Side-chain replacements in a nanobody directed at a response regulator

The target is a two-component system response regulator from Rhodocyclales, or possibly one domain of it: MSQTKTLTTERGTPLRLLVVVPEQEGESAVERHLARTAAPGCEVIGRAFTETQALHRYFQCVPDVVILDCAVVPEEPARLVGLLKRMAPGSCIIALVGAADSVAACAARALGADAVGLLDDLSGLLDKLAAADTV

The starting binder is a nanobody: QVQLVESGGGLVQPGGRLRLSCAASGFTDGDLLMQWYRQSPGTERELVAAILSVSGSTDYGDSVKGRFTISRDNAKTTVYLEMNSLKPEDTATYYCSAFEGAEQYWGRGTQVTVSS

Predicted complex (target, then binder):
């Protein structure tokens, strides 16, 4: 396990996250992972279960990072990355995939995701983005 | 130049229905997110419904779910809001909105008044 700094912005506030995951009752695996590994450095300020909901809620809450589980649209994995980048070019997107060499991973990179990885890597991906922000 | 023109607003009794239309022109992007918002005096605009043209996927505000339906025509240039089982609390100015790239465009709005 890496020695990670608190995932706060340079302004001293937690990263504000929008989580886009398949619909389910209760907390998603992504939310549970964030609570275990990245709190108090981040705050989930919104959830979305469809592409349309994700786009709407992005502009409602204006998150620092979108955490996208590509299983949300298994038929067109990572399409939301392209939609968000076209509609909000300054958006910051972490795409979560089932495997590093998957079709979804390739698509997410090609469509401009700022980071792509597995759920278990999420805290490391957030650290990477926070470190890039300080430069 | 992008233009959004709403029509179909009016006065209706509780329990009634209306159909709003939003004609969109001047868009060059084939993947449009089109939305209906509403605003009553003294409140912030709230989402009523949205439709993503590439997939037909929709989203609705909680207060209208099950009563309102957003749809689009075959050319995807006109978006409709079918409003059923109208209540006095649905009284508002209804706005059509759409994104082209990072720019969000708004219509001038159409008034819906639900009153007995």
């Amino acid at each position: 396990m890496s020695q990670t700094k608190t995932l706060t912005t340079e302004r001293g506030t937690p990263l504000r996250l929008l989580v886009v995951v398949p619909e389910q009752e209760g907390e998603s695996a992504v939310e549970r992972h964030l609570a275990r590994t990245a709190a108090p450095g981040c705050e989930v300020i919104g959830r979305a279960f469809t592409e349309t909901q994700a786009l709407h809620r992005y502009f409602q809450c204006v998150p620092d990072v979108v955490i996208l589980d590509c299983a949300v649209v298994p038929e067109e994995p990572a399409r939301l990355v392209g939609l968000l980048k076209r509609m909000a070019p300054g958006s910051c997107i972490i795409a979560l995939v089932g495997a590093a060499d998957s079709v979804a991973a390739c698509a997410a990179r090609a469509l401009g995701a700022d980071a792509v990885g597995l759920l278990d890597d999420l805290s490391g991906l957030l650290d990477k983005l926070a470190a890039a922000d300080t430069v | 130049q992008v233009q959004l023109v709403e029509s179909g607003g009016g006065l209706v009794q509780p329990g009634g229905r209306l159909r709003l239309s939003c004609a969109a022109s001047g868009f060059t992007d084939g993947d449009l997110l089109m939305q209906w918002y509403r605003q009553s005096p003294g409140t912030e605009r709230e989402l009523v419904a949205a439709i993503l043209s590439v997939s037909g996927s929709t989203d609705y505000g909680d207060s209208v779910k099950g009563r309102f339906t957003i749809s689009r025509d075959n050319a995807k240039t006109t978006v409709y809001l079918e409003m059923n089982s109208l209540k006095p609390e649905d009284t508002a100015t209804y706005y059509c909105s759409a994104f082209e790239g990072a720019e969000q465009y708004w219509g001038r709005g159409t008034q819906v008044t639900v009153s007995s």

The site is mostly helical, with Glu51, Thr52, Gln53, Leu55, His56 and Phe59 on one stretch of the target and Leu83, Arg86 and Met87 on another. Each chain is numbered sequentially, not by an antibody scheme. All structures and outcomes here are computed predictions, and none comes from an assay. Each mutant is made from the parent sequence, meaning the best nanobody so far.

1. Predicted affinity following Asp59→Glu turns out much lower. In CDR2, the aspartate rests against target Thr52 and Gln53, whereas the mutant cannot be placed reliably. The charge is conserved, so the extra methylene group may be what fits poorly.

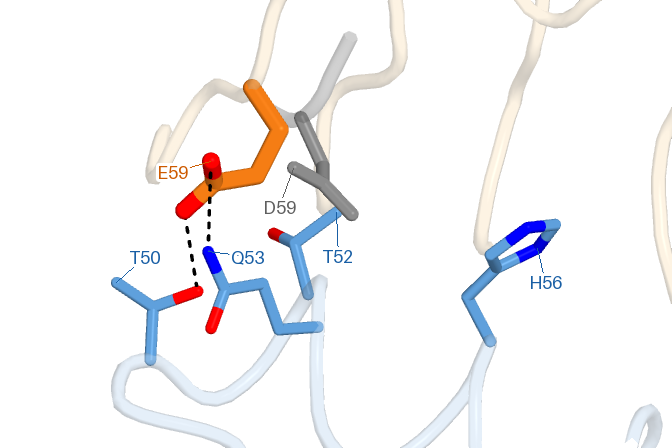
Asp59→Glu near target Thr52, Gln53 and His56, with the old side chain gray, the new one orange and target residues blue. Throughout, dashed lines are the polar contacts of just the one model drawn; the discussion ignores those that don't recur across predictions.

2. Applied to the parent sequence, Asp31→Ser/Ser55→Arg/Ser57→Tyr strongly disfavors predicted binding. Binder Asp31 forms a salt bridge with target Arg86, Ser57 hydrogen-bonds to target Thr52, and Ser55 grazes target Glu51 and Arg79. Serine cannot preserve the salt bridge, but the mutant has no dependable model and no replacement can be singled out.

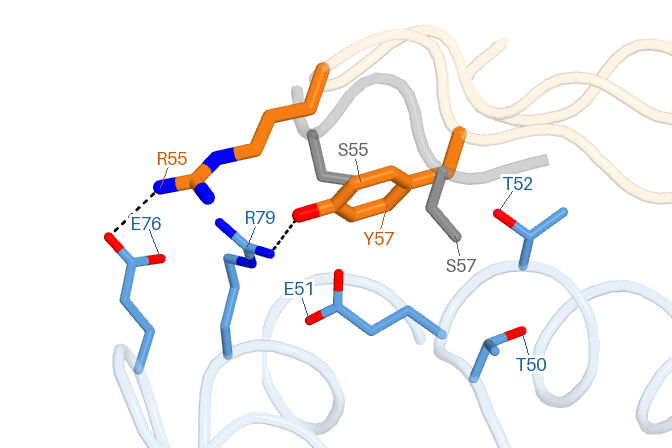
Ser57→Tyr and Ser55→Arg near target Glu51, Thr52 and Arg79.

3. Gly101→Arg leaves the modelled hold on the target looser. This CDR3 glycine only brushes target Arg86 and Met87. The arginine's placement is uncertain, though a positive charge near Arg86 may be unwelcome in this parent.

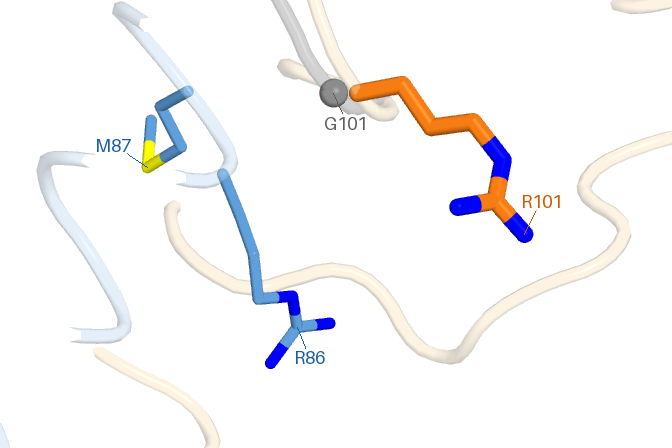
Gly101→Arg, overlaid on the parent's pose, near target Arg86 and Met87.

4. Of the parent sequence and the Ser55→Phe mutant, the better predicted binder is the parent. The serine lies at the fringe of target Glu51 and Arg79, and the mutant yields no convincing complex. CDR2, as it currently sits, may not accommodate the ring.

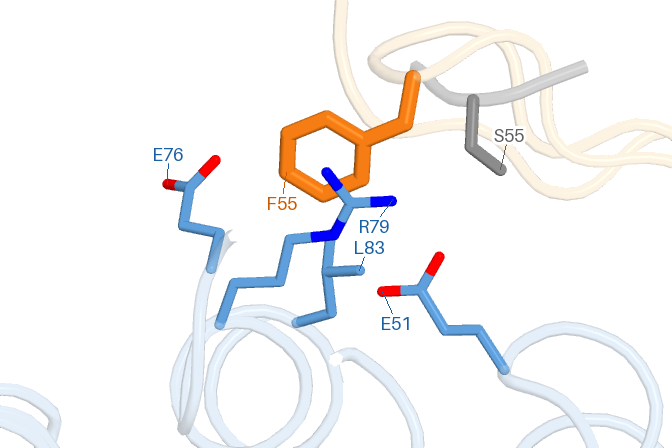
Ser55→Phe near target Glu51, Arg79 and Leu83.

5. The mutant Ser55→Arg/Thr58→Leu/Phe99→Leu is predicted to be strongly affinity-reducing. Binder Ser55 and Thr58 make only glancing contact, while Phe99 in CDR3 packs against target Phe59 and Met87. Disturbing that hydrophobic contact could contribute, but the mutant's geometry is unresolved.

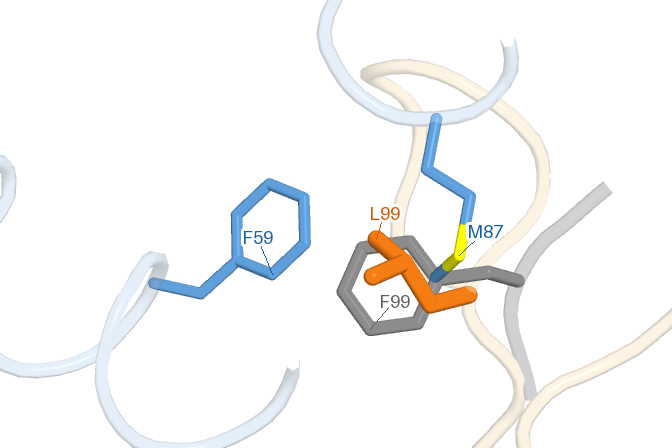
Phe99→Leu, overlaid on the parent's pose, near target Phe59 and Met87.

6. Computed affinity following Ala50→Trp/Gly101→Glu/Ala102→Ile turns out far lower. Binder Ala50 just reaches target Thr52, Gly101 skirts target Arg86 and Met87, and Ala102 lies against target Pro89. Every replacement adds bulk, so crowding is plausible, although no reliable structure confirms it.

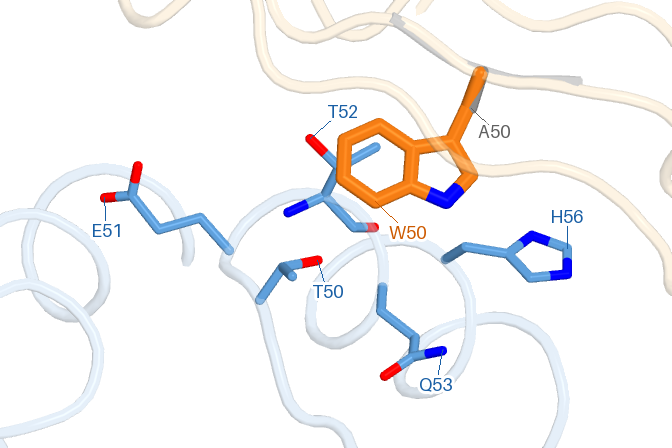
Ala50→Trp, overlaid on the parent's pose, near target Thr52, Gln53 and His56.

7. Asp31→Leu/Leu33→Gly/Ala102→Thr heavily disfavors modelled binding. CDR1 gives up both the charge that pairs with target Arg86 and the leucine that meets target Met87, while the alanine against target Pro89 becomes polar. Any of these could matter, and the mutant finds no clear orientation.

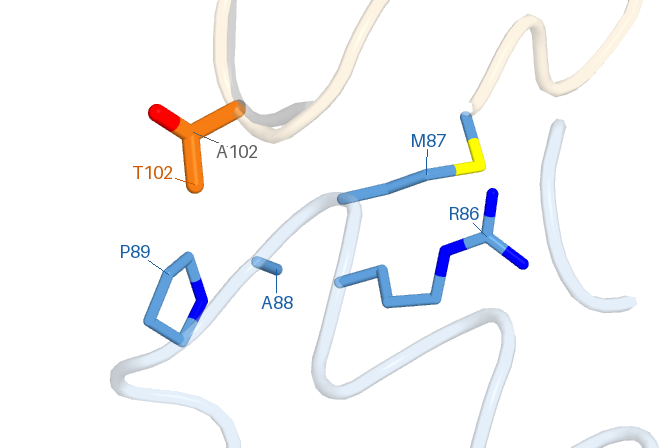
Ala102→Thr, overlaid on the parent's pose, near target Met87 and Pro89.

8. Phe99→Val loosens the predicted grip on the target. Valine is hydrophobic but may be too short to reach target Phe59 and Met87 as the ring does. Its own contacts cannot be assigned with confidence.

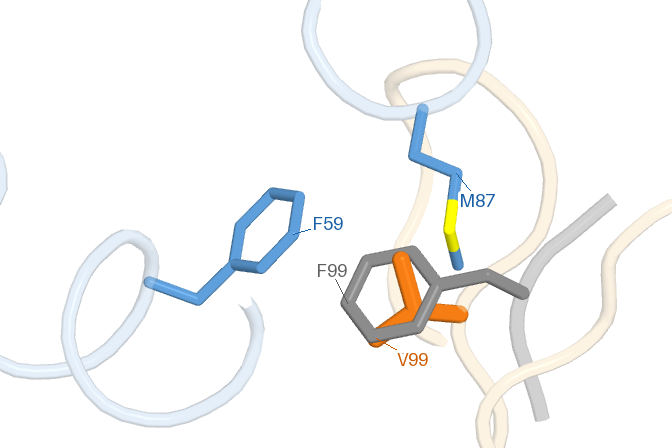
Phe99→Val near target Phe59 and Met87.

9. Between the parent sequence and Ser57→Asn, the prediction favors the parent. The serine makes both side-chain and backbone hydrogen bonds with target Thr52. Asparagine is also polar, but its larger amide may not suit that spacing; the mutant's binding mode remains uncertain.

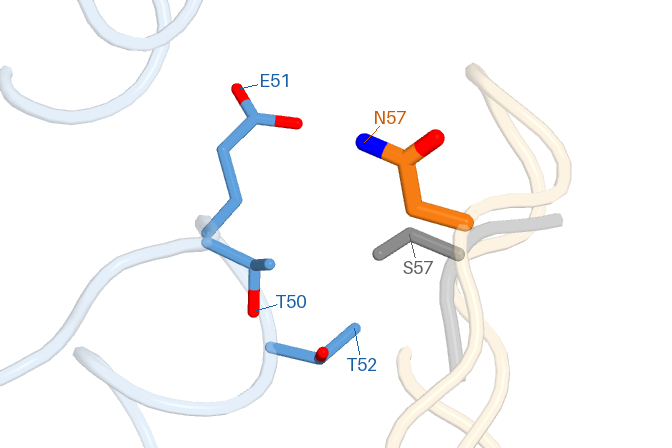
Ser57→Asn near target Thr50, Glu51 and Thr52.

10. Gly101→Lys is classed by computation as affinity-reducing. Like arginine, lysine brings a long cationic side chain to a position beside target Arg86 and gives no trustworthy complex. Charge, bulk or the loss of glycine's flexibility could be responsible in this parent.

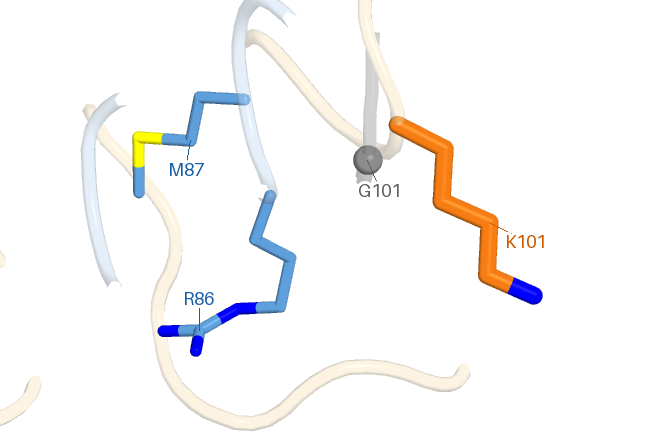
Gly101→Lys near target Arg86 and Met87.

11. Expected affinity following Gly30→Asp/Leu52→Ile/Gln104→Arg turns out much lower. Binder Leu52 packs against target Glu51 and Leu55, whereas Gly30 and Gln104 have no lasting contact. Without a credible model of the mutant the cause stays open, and the starting nanobody remains the parent sequence.

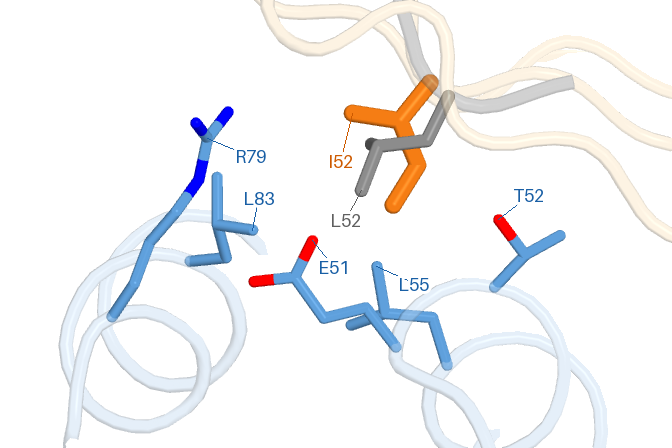
Leu52→Ile near target Glu51, Leu55 and Leu83.

12. Applied alone, Leu52→Ile strongly favors predicted binding and is carried forward. Isoleucine keeps the contacts with target Glu51 and Leu55 and adds target Thr52, Leu83 and Met87, suggesting that its β-branched shape fits better between the helices. The nanobody shifts: its Leu33 moves from target Met87 to His56, its Ala50 meets target Thr52, and its Val54 meets target Arg86. Binder Leu47 leaves target His56, and Ser57 loses its backbone hydrogen bond to target Thr52. The loss in mutant 11 therefore seems to involve the accompanying replacements.

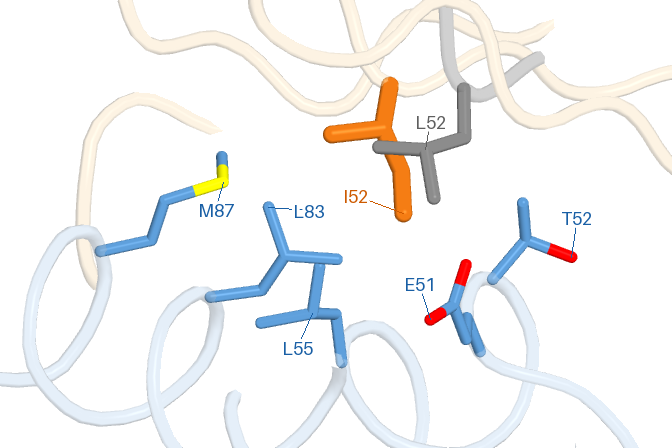
Leu52→Ile among target Glu51, Thr52, Leu55, Leu83 and Met87.

13. Ser53→Leu/Ser55→Phe/Gly101→Arg leaves the computed hold tighter, and all three enter the parent sequence. Where binder Ser55 met only target Leu83, phenylalanine also lies against target Glu51 and Arg79. Binder Leu53 makes no persistent contact, and Arg101 merely grazes target Arg86 and Met87. Packing elsewhere is redistributed: binder Leu47 regains target His56, for example, while Ile52 loses target Met87. The ring is a plausible contributor, but its effect is not isolated. Both Ser55→Phe and Gly101→Arg were unfavorable alone in the starting nanobody, so context, perhaps the shifted pose, appears to matter.

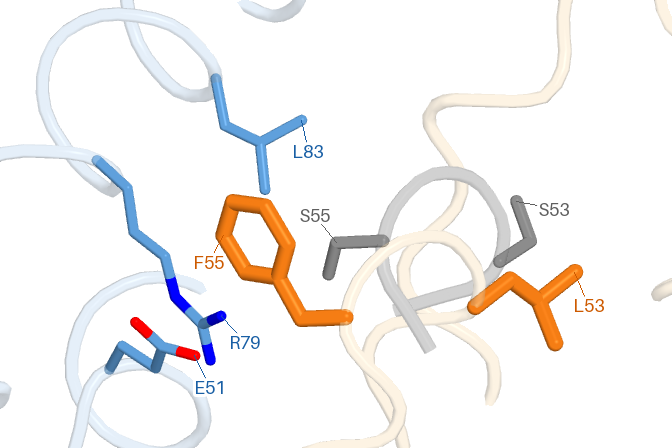
Ser55→Phe and Ser53→Leu, shown with target Glu51, Arg79 and Leu83.

14. Of the parent sequence and Phe99→Ile, the better predicted binder is the mutant, which becomes the new parent. Both side chains pack against target Phe59, and binder Asp59 loses a hydrogen bond to target Gln53. These contacts do not explain the gain.

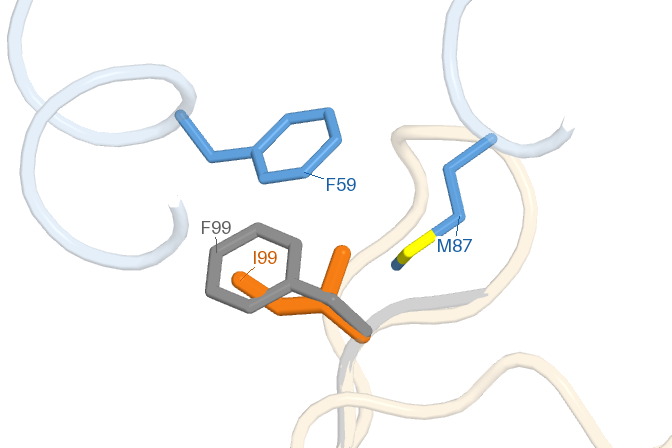
Phe99→Ile near target Phe59 and Met87.

15. Phe55→Tyr is predicted to be affinity-reducing. The ring stays against target Arg79 and Leu83 but leaves target Glu51. Binder Val54 also loses target Leu83, Ala102 loses target Phe59, and Ser57 no longer hydrogen-bonds to target Arg79. Accommodating the hydroxyl may unsettle the wider interface.

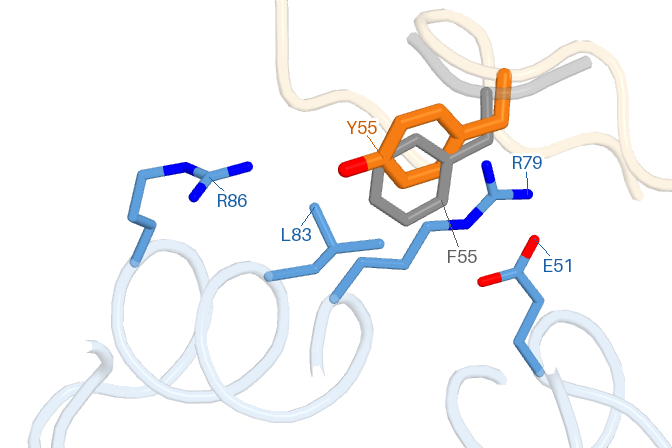
Phe55→Tyr near target Glu51, Arg79 and Leu83.

16. Modelled affinity following Ile52→Thr/Val54→Trp/Ala102→Asp turns out far lower. Threonine adds polarity against target Leu55 and Leu83, tryptophan adds bulk beside Leu83, and aspartate puts a charge where alanine met target Phe59. Each could disturb hydrophobic packing, but no firm pose emerges and their effects cannot be separated.

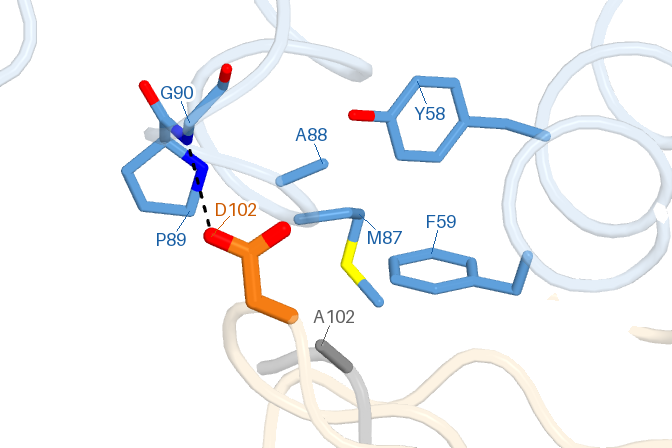
Ala102→Asp near target Phe59, Met87 and Pro89.

The best design overall is mutant 14, carrying Leu52→Ile/Ser53→Leu/Ser55→Phe/Phe99→Ile/Gly101→Arg. Its interface is modelled with confidence, and it is predicted to bind far better than the starting nanobody.

Its sequence is: QVQLVESGGGLVQPGGRLRLSCAASGFTDGDLLMQWYRQSPGTERELVAAIILVFGSTDYGDSVKGRFTISRDNAKTTVYLEMNSLKPEDTATYYCSAIERAEQYWGRGTQVTVSS

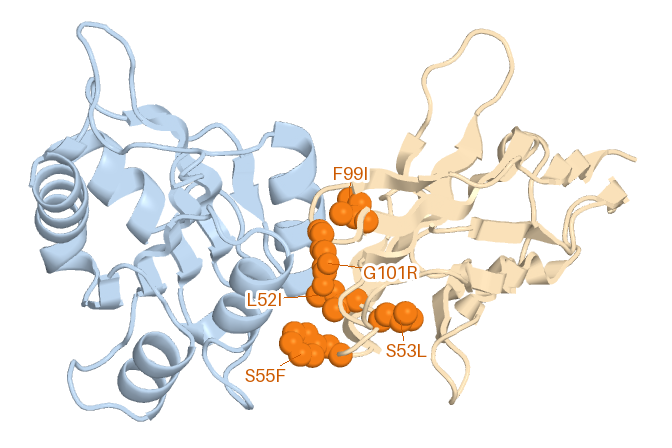
The final complex, with the target pale blue, the binder pale orange and side chains that differ from the start as orange spheres.

Against this target, the predictions favor a hydrophobic CDR2 surface bordered by polar contacts. Binder Ile52, the clearest single improvement, spans target Glu51, Thr52, Leu55 and Leu83. In that setting, binder Val54 and Phe55 also cover target Leu83, with phenylalanine preferred to tyrosine at 55. In CDR3, Ile99 and Ala102 meet target Phe59. Position 99 need not be aromatic, although valine was unfavorable in the starting nanobody.

The favored design also retains Asp31 for the salt bridge to target Arg86, and Gln35 for a hydrogen bond to target His56, which binder Leu33 and Leu47 pack against. Binder Ser57 hydrogen-bonds to target Glu51 and Arg79 and, like Thr58, makes a backbone hydrogen bond with target Thr52, while the short Asp59 rests on target Thr52 and Gln53. The predictions discourage lengthening residues 57 or 59 and, on the weaker evidence of combined replacements, removing the charge at 31 or making 52 and 102 polar. Phe55 and Arg101 are supported only together and alongside Ile52 and Leu53, so neither should be assumed to help on its own.